# Shaping a nanobody against a Lactiplantibacillus L,D-TPase domain

The surface this nanobody covers is made mostly of loops, where charged side chains lie among glycines and aromatic rings. It belongs to an L,D-TPase catalytic domain-containing protein from Lactiplantibacillus.

Target sequence: MKNYRNTAWTATQKTYITKNGKRCLYYWVHNGANGASGWIWHGFLKPIKNSQAAMVSQLNVARNARQIVTVVQSGKSTATLRLWEKNRGLSWRNTLTASSRIGGSGIGYSREGSSRTPIGTYHLSFAFGKAAHVRTNGIGYRQIQKNSYWIEDLKDRQYNTWQNRKWANNKNEHLIDYTKAAPRNQYQLAVVMDNHGQNNGSGFFIHVRNQWATQGCVSISLGSMQKLVSKLSTRAYVTNVQYATQLCKLLSY

Starting nanobody: EVQLVESGGGLVQTGGSLRLSCTASGSNTSLRWMGWYRQVPGTQYELVAGILDGVITIYEDSVKGRFTISRDNAKNTLYLQMNSLKPEDTGMYYCAGSYHSSHPLSWGQGTQVTVSS

Folding the sequences together gives this model.
């Protein structure tokens, strides 16, 4: 690490290595500017910022965003969701905190069948739900119809999109089926995490939770979903991370 | 709607084996994703193993090499072969499935697995 003092890093993995009977935490880090990667003991790293509000300001999207949702894993399949709204003066304030259930395999690099919530930052493209109208701050809203599907058949040219069709095969998600009473109430209100152009799976939403892990979606209570959607504009993003320091770069020393 | 019914739980000694079964029935049993989840009392429900399209499998790290998930599509039955069982494997095991890997899950009622020292 001597050649990399004061270098900014993005951490993407962690592990523990036993030395002298003590478990020591290491991060796998990458620097996009110089291409360097490697395992570094956590004690040689510090966050460039020391609060989540300050860390949020370091995200690439923060310059253009009006809202940022952070989802920080707290257990194997649990997380804390926070809504951050930009003040005048370009600072960020936390306006919602909610307990969340996430993919059964936690947050990480996702693919079809992984049960992982996709790590990274995604645009929140539109909300959808059962009601004819919901309160928003400018994000688009779609009411689910009897013929509304999320296309999840890999062979379909409309893969990973909302489509209204008279019929779709069982590889596709029939959205109205999840507008019922519990336990099929997940789409009473939901928001799309837009992963278009990624090869990391389909149908990633923030939606209404129950006590169970999801297959990769992020889920919170209905009351929290209503508050969240009421605040979202067209410039809203979610960032899903395994731990808080992934919200910002780490400085080696 | 799909109904999931688990069986095969019981009491077994450390080092022993059990095979859990989960049969899907109802109006649409063409579940692409199926998985086994477990709850140790006082904890969250955690994924143990999953299978997509009868082929692509995932396992929790603590069960890799000991547990094998499989599916018999003709019988609409999911299996979990559990070998080299440890006391920490004790818990309620739930079958879950969905029509797609990103869809909300349908759940069974659970079957108890108890591993004695």
């Amino acid at each position: 690490m001597k050649n990399y003092r004061n270098t900014a890093w993005t951490a993407t993995q962690k592990t523990y290595i036993t030395k002298n009977g003590k478990r020591c935490l290491y991060y796998w880090v990458h620097n996009g500017a110089n291409g360097a990667s490697g395992w570094i003991w956590h004690g040689f790293l510090k966050p460039i910022k020391n609060s989540q509000a300050a860390m949020v300001s370091q995200l690439n999207v923060a310059r253009n965003a009006r809202q940022i949702v952070t989802v920080v894993q707290s257990g194997k399949s649990t997380a804390t969701l926070r809504l951050w709204e930009k003040n005048r003066g370009l600072s960020w304030r936390n306006t919602l905190t909610a307990s969340s259930r996430i993919g059964g395999s936690g947050i990480g690099y996702s693919r079809e069948g992984s049960s992982r919530t996709p790590i990274g930052t995604y645009h929140l493209s539109f909300a959808f739900g059962k009601a004819a109208h919901v309160r928003t701050n400018g994000i688009g809203y779609r009411q689910i119809q009897k013929n509304s599907y999320w296309i999840e058949d890999l062979k379909d040219r409309q893969y990973n999109t909302w489509q209204n069709r008279k019929w779709a095969n069982n590889k596709n998600e029939h959205l109205i089926d999840y507008t019922k009473a519990a336990p099929r109430n997940q789409y009473q209100l939901a928001v799309v995490m837009d992963n278009h152009g990624q090869n990391n799976g389909s149908g990633f939403f923030i939606h209404v939770r129950n006590q169970w892990a999801t297959q990769g979606c992020v889920s919170i209570s209905l009351g929290s979903m209503q508050k969240l959607v009421s605040k979202l504009s067209t410039r809203a993003y979610v960032t899903n991370v395994q731990y808080a320091t992934q919200l910002c770069k780490l400085l080696s020393y | 709607e799909v109904q999931l019914v688990e069986s095969g739980g019981g009491l077994v000694q450390t080092g022993g084996s059990l095979r859990l079964s989960c049969t899907a029935s109802g109006s649409n049993t063409s579940l692409r994703w199926m998985g086994w989840y477990r709850q140790v009392p006082g904890t969250q429900y955690e994924l143990v193993a999953g299978i997509l399209d009868g082929v692509i499998t995932i396992y929790e790290d603590s069960v890799k090499g000991r547990f094998t998930i499989s599916r018999d599509n003709a019988k609409n039955t999911l299996y979990l072969q559990m070998n080299s069982l440890k006391p920490e494997d004790t818990g309620m095991y739930y079958c879950a499935g969905s029509y797609h890997s990103s869809h909300p899950l349908s759940w069974g009622q659970g079957t108890q697995v108890t591993v004695s020292s």

All structures and binding outcomes here are computed predictions, not measurements. Residues are numbered sequentially along each chain, without an antibody scheme, and belong to the binder unless marked as the target's. Each variant is compared with the working design, the best so far.

## CDR3 and CDR1 against the target's loops

In CDR3, Ser102 hydrogen-bonds to target Glu152 and the backbone of target Ser202, and touches target Gly203. If only improvements are worth making, does S102A qualify?

Prediction: It doesn't; binding is about level, and serine stays. Alanine keeps only the contact with target Gly203, suggesting that the hydroxyl adds little overall.

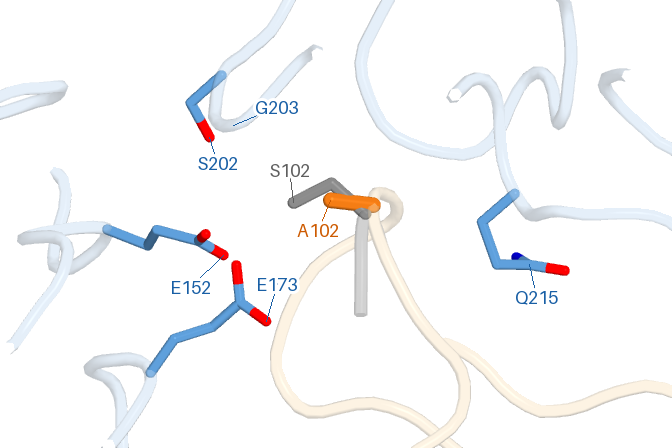
S102A near target Glu152, Ser202 and Gly203, with the old side chain gray, the new one orange and target residues blue. Here and below, any dashes link polar atoms that lie close in one sampled model; the discussion ignores those that don't recur across predictions.

Arg32 in CDR1 rests against target Lys171. Could R32E weaken the interaction?

Prediction: Yes, it likely weakens it greatly, so arginine stays. No reliable placement emerges to explain why, though nearby target glutamates might repel the new negative charge.

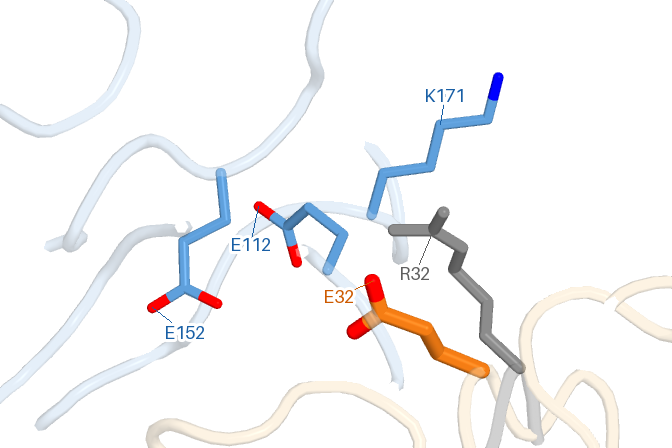
R32E overlaid on the working design's pose, near target Glu112, Glu152 and Lys171.

Beside Ser102 and its hydrogen bonds, His103 touches target Glu173, while Ser106 grazes target Arg184. Is binding impaired by S102Y+H103R+S106W?

Prediction: Yes, severely, and the variant is dropped. Its binding geometry is uncertain; three larger side chains may crowd CDR3.

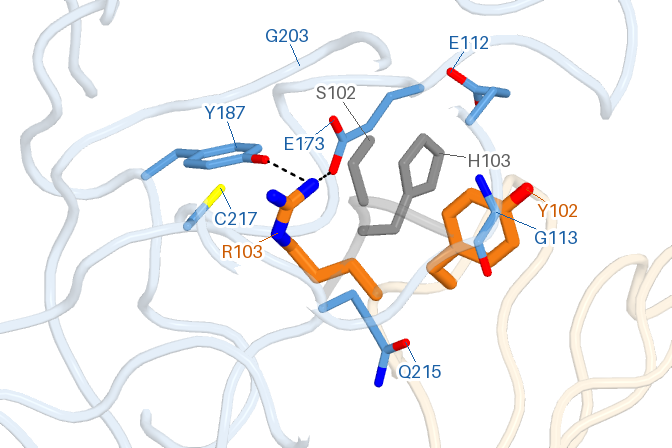
H103R and S102Y near target Glu112, Glu173, Tyr187 and Gln215.

## Across the three CDRs

Ile58 in CDR2 contacts target Ser114, and His100 in CDR3 hydrogen-bonds to target Glu152. Does the I58Y+H100R variant lose affinity?

Prediction: No, affinity is roughly preserved, and the working design stands. Tyr58 meets target Ser105, while Arg100 forms salt bridges with target Glu152 and Glu173. Losses elsewhere, including Ser101's backbone hydrogen bond to target Gln215, may offset these gains.

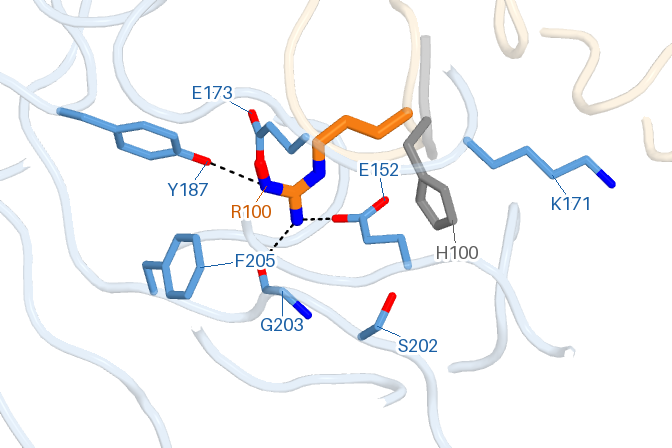
H100R near target Glu152, Glu173, Tyr187 and Gly203.

In CDR1, Asn28 brushes target Asn170, and Trp33 lies against target Gly113 and Gln215, hydrogen-bonding to the latter. Ser102 bonds to target Glu152. How does N28A+W33G+S102T affect the thermodynamic favorability of binding?

Prediction: It falls sharply, and none is kept. The complex is unresolved; removing the tryptophan ring is a plausible cause, but is not tested alone.

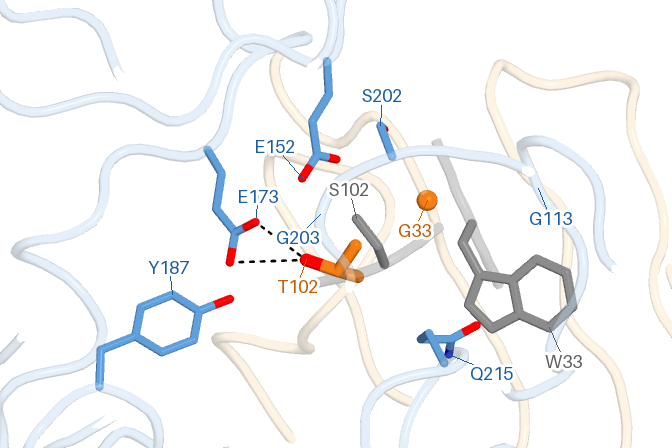
S102T and W33G near target Gly113, Glu152 and Gln215.

Leu52 in CDR2 covers target Glu112 and Gly113, while Arg32 meets target Lys171. Does R32S+L52I earn a place on a budget reserved for better binders?

Prediction: It doesn't; binding goes down. With no dependable structure, either arginine's lost reach or isoleucine's different branching could be responsible.

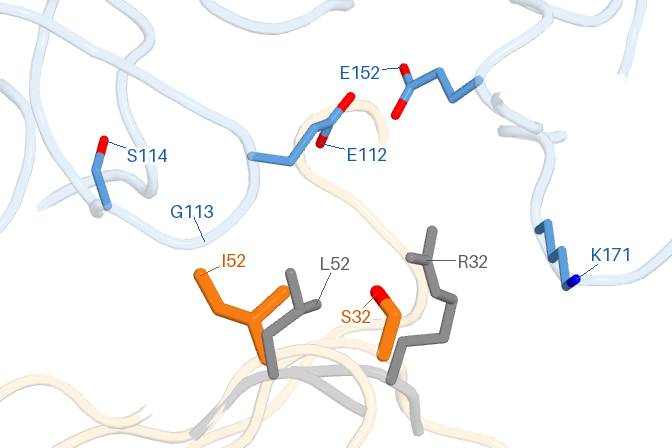
L52I and R32S overlaid on the working design's pose, near target Glu112, Gly113 and Lys171.

In CDR3, Ser101 hydrogen-bonds to target Glu112, Gly113 and Gln215, and Pro104 nestles against target Tyr178, Gln186 and Tyr187. Could S101P+P104K weaken the interaction?

Prediction: Yes, probably by a lot, and both are discarded. The new contacts cannot be assigned, but adding one proline and removing another may reshape the loop.

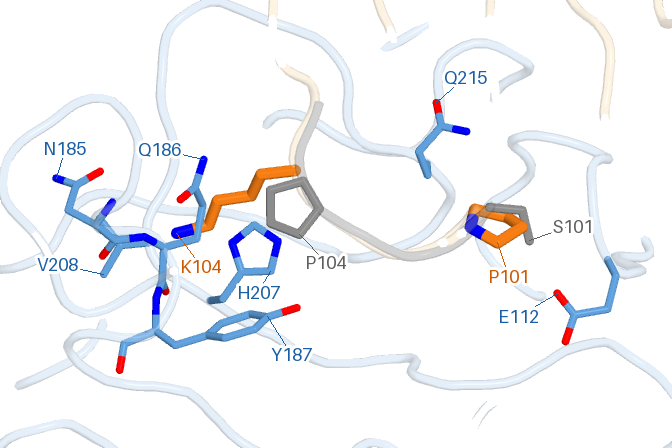
P104K and S101P overlaid on the working design's pose, near target Glu112, Tyr187 and Gln215.

Trp33 and Pro104 set their rings against target Gln215 and Tyr178, respectively. Is binding impaired by W33A+P104G?

Prediction: Yes, heavily, so both rings stay. No clear binding mode appears; smaller side chains probably sacrifice packing, and glycine may loosen CDR3.

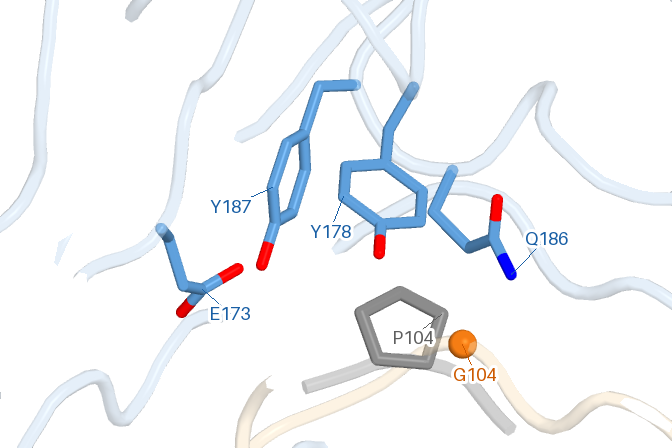
P104G near target Glu173, Tyr178, Gln186 and Tyr187.

Leu52 and Ile58 together cover the target loop from Glu112 to Ser114. Does the L52D+I58L variant lose affinity?

Prediction: Yes, much is lost, and it is set aside. Its placement is doubtful, though repulsion between Asp52 and target Glu112 is a reasonable guess.

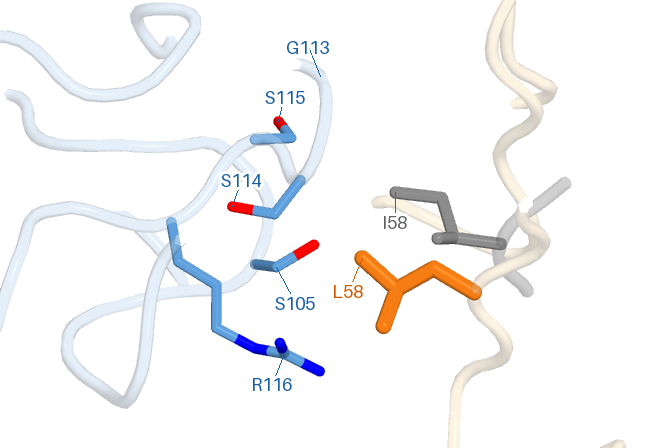
I58L near target Ser105, Gly113 and Ser114.

Trp33 leans on target Gln215, and Ser102 bonds to target Glu152 and Ser202. What does W33T+S102H do to the favorability of binding?

Prediction: It drops steeply, leaving the starting design in place. No trustworthy arrangement emerges. Loss of Trp33 recurs among poor variants, so histidine need not be at fault.

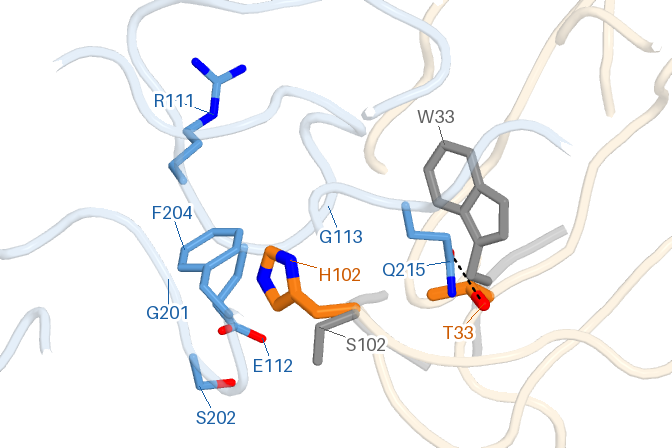
S102H and W33T near target Glu112, Ser202, Phe204 and Gln215.

## The end of CDR3

Ser106 only skims target Arg184. With room only for improvements, does S106Y qualify?

Prediction: It qualifies; binding rises greatly, and this becomes the working design. Tyr106 also makes scant contact with target Arg184, so local contacts do not explain the gain. The binder may settle differently: in its framework, Tyr37 gains packing with target Trp212, Tyr45 a backbone hydrogen bond with target Ala213, and Glu46 a salt bridge with target Arg101. Trp33 loses its hydrogen bond.

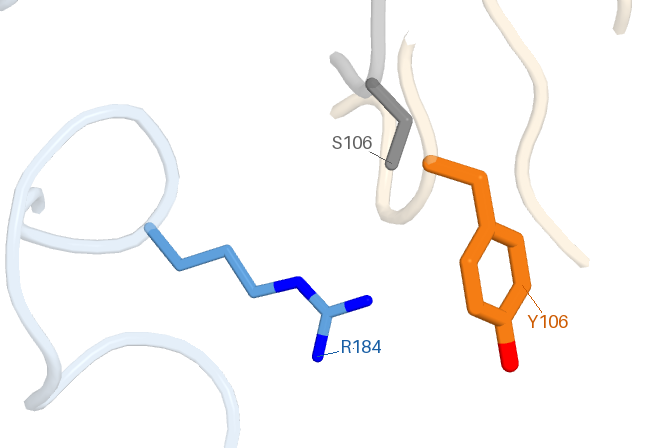
S106Y beside target Arg184.

Pro104 now touches target Gln215, while Leu105 lies against target Asp177, Tyr178 and Arg184. Could P104T+L105F weaken the interaction?

Prediction: Yes, it likely weakens it markedly, and neither is kept. Neither new residue holds a lasting contact, and the new Tyr45 and Glu46 interactions vanish, suggesting that this segment helps seat the framework too.

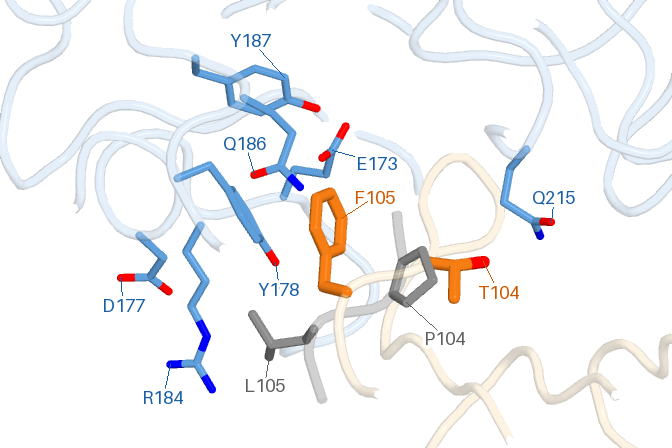
L105F and P104T near target Asp177, Tyr178, Arg184 and Gln215.

## The middle of CDR3 and the neighboring loops

Ile58 touches target Ser114. His103 now sits among target Tyr178, Gln186, Tyr187, His207 and Cys217, hydrogen-bonding to the tyrosines. Is binding impaired by I58S+H103A?

Prediction: Not at all; it is enhanced, and both substitutions carry forward. Ser58 has no persistent partner, and Ala103 touches target Glu173. His100 gains a hydrogen bond to the backbone of target Lys171, although some framework contacts are lost. Smaller side chains may let the loops settle better, but neither substitution can be credited alone.

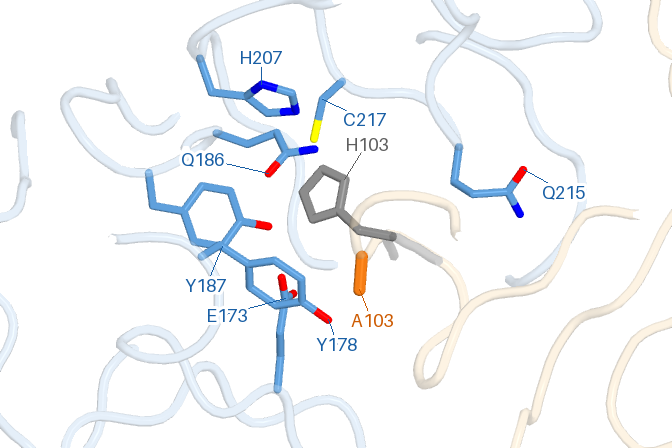
H103A near target Glu173, Tyr178, Tyr187 and His207.

His100 lies against target Glu152, Lys171, Asn172 and Glu173, hydrogen-bonding to the backbone there. Ser102 bonds to target Glu152, Ser202 and Gly203, and Tyr106 now rests on target Arg184. Does the H100V+S102H+Y106H variant lose affinity?

Prediction: No, it gains affinity and becomes the working design. Val100 keeps the packing without the hydrogen bonds. His102 bonds to target Glu112 and the backbones of target Arg111 and Ser202, and reaches target Phe204. His106 hydrogen-bonds to target Tyr178 and Arg184. Rings that both pack and hydrogen-bond may suit these polar patches, though the three contributions cannot be separated.

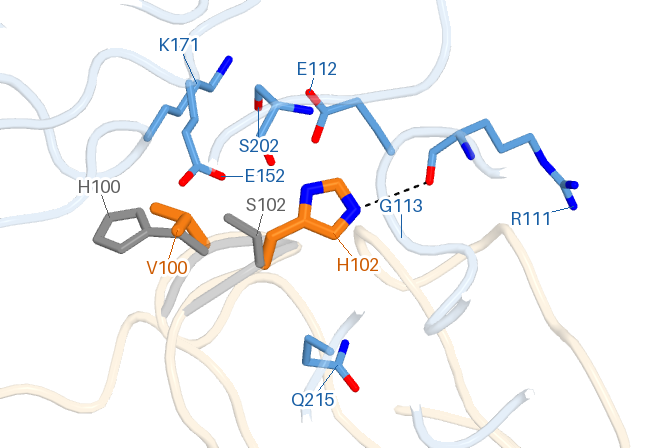
S102H and H100V near target Arg111, Glu112, Glu152 and Lys171.

Trp33 contacts target Gln215, Tyr99 in CDR3 grazes target Asn170 and Tyr178, and Ser101 bonds to target Glu112 and Gln215. How does W33N+Y99E+S101N affect the favorability of binding?

Prediction: It declines greatly, and the variant is dropped. Its contacts are uncertain; disturbing both Trp33 and Ser101 may undo the fit around target Gln215.

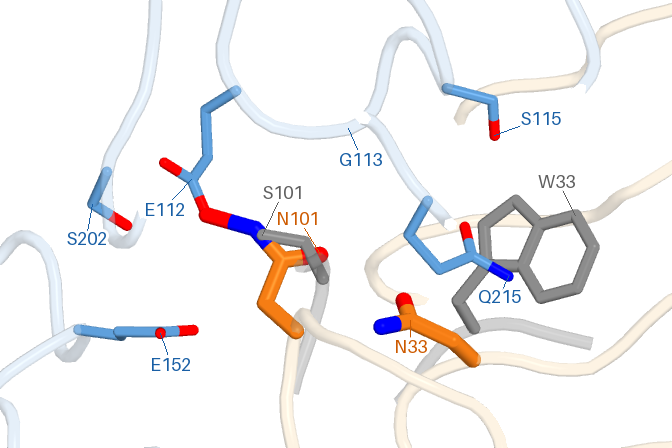
S101N and W33N near target Glu112, Gly113 and Gln215.

## The whole interface

The best design carries I58S+H100V+S102H+H103A+S106H relative to the start. It is predicted to bind far better, with a confidently modeled interface.

Final sequence: EVQLVESGGGLVQTGGSLRLSCTASGSNTSLRWMGWYRQVPGTQYELVAGILDGVITSYEDSVKGRFTISRDNAKNTLYLQMNSLKPEDTGMYYCAGSYVSHAPLHWGQGTQVTVSS

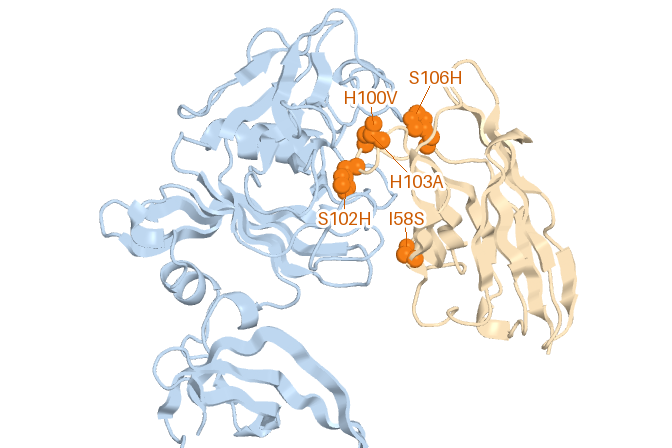
The final complex, with the target pale blue, the binder pale orange and side chains that differ from the start as orange spheres.

The predictions favor a binder that uses both its framework and its CDRs. Framework aromatics Tyr37, Tyr45, Tyr94 and Trp107 gather around target Trp212, while Glu60 pairs with target Lys76, though no variant tests these positions. Around target Gln215 and Glu112, the favored designs retain a large ring at 33, leucine at 52 and 105, and a small hydrogen-bonding serine at 101. Pro104 fits against the target's tyrosines.

In combination, the predictions also favor small residues at 58 and 103, valine for packing at 100, and histidines at 102 and 106. Tyrosine at 106 gives the only gain traced to a single substitution.

They disfavor glutamate at 32 and, on evidence from combined substitutions only, aspartate at 52 or replacement of Trp33, Ser101 or Pro104. Extra salt bridges do not guarantee better predicted binding; how the whole binder sits appears to matter more.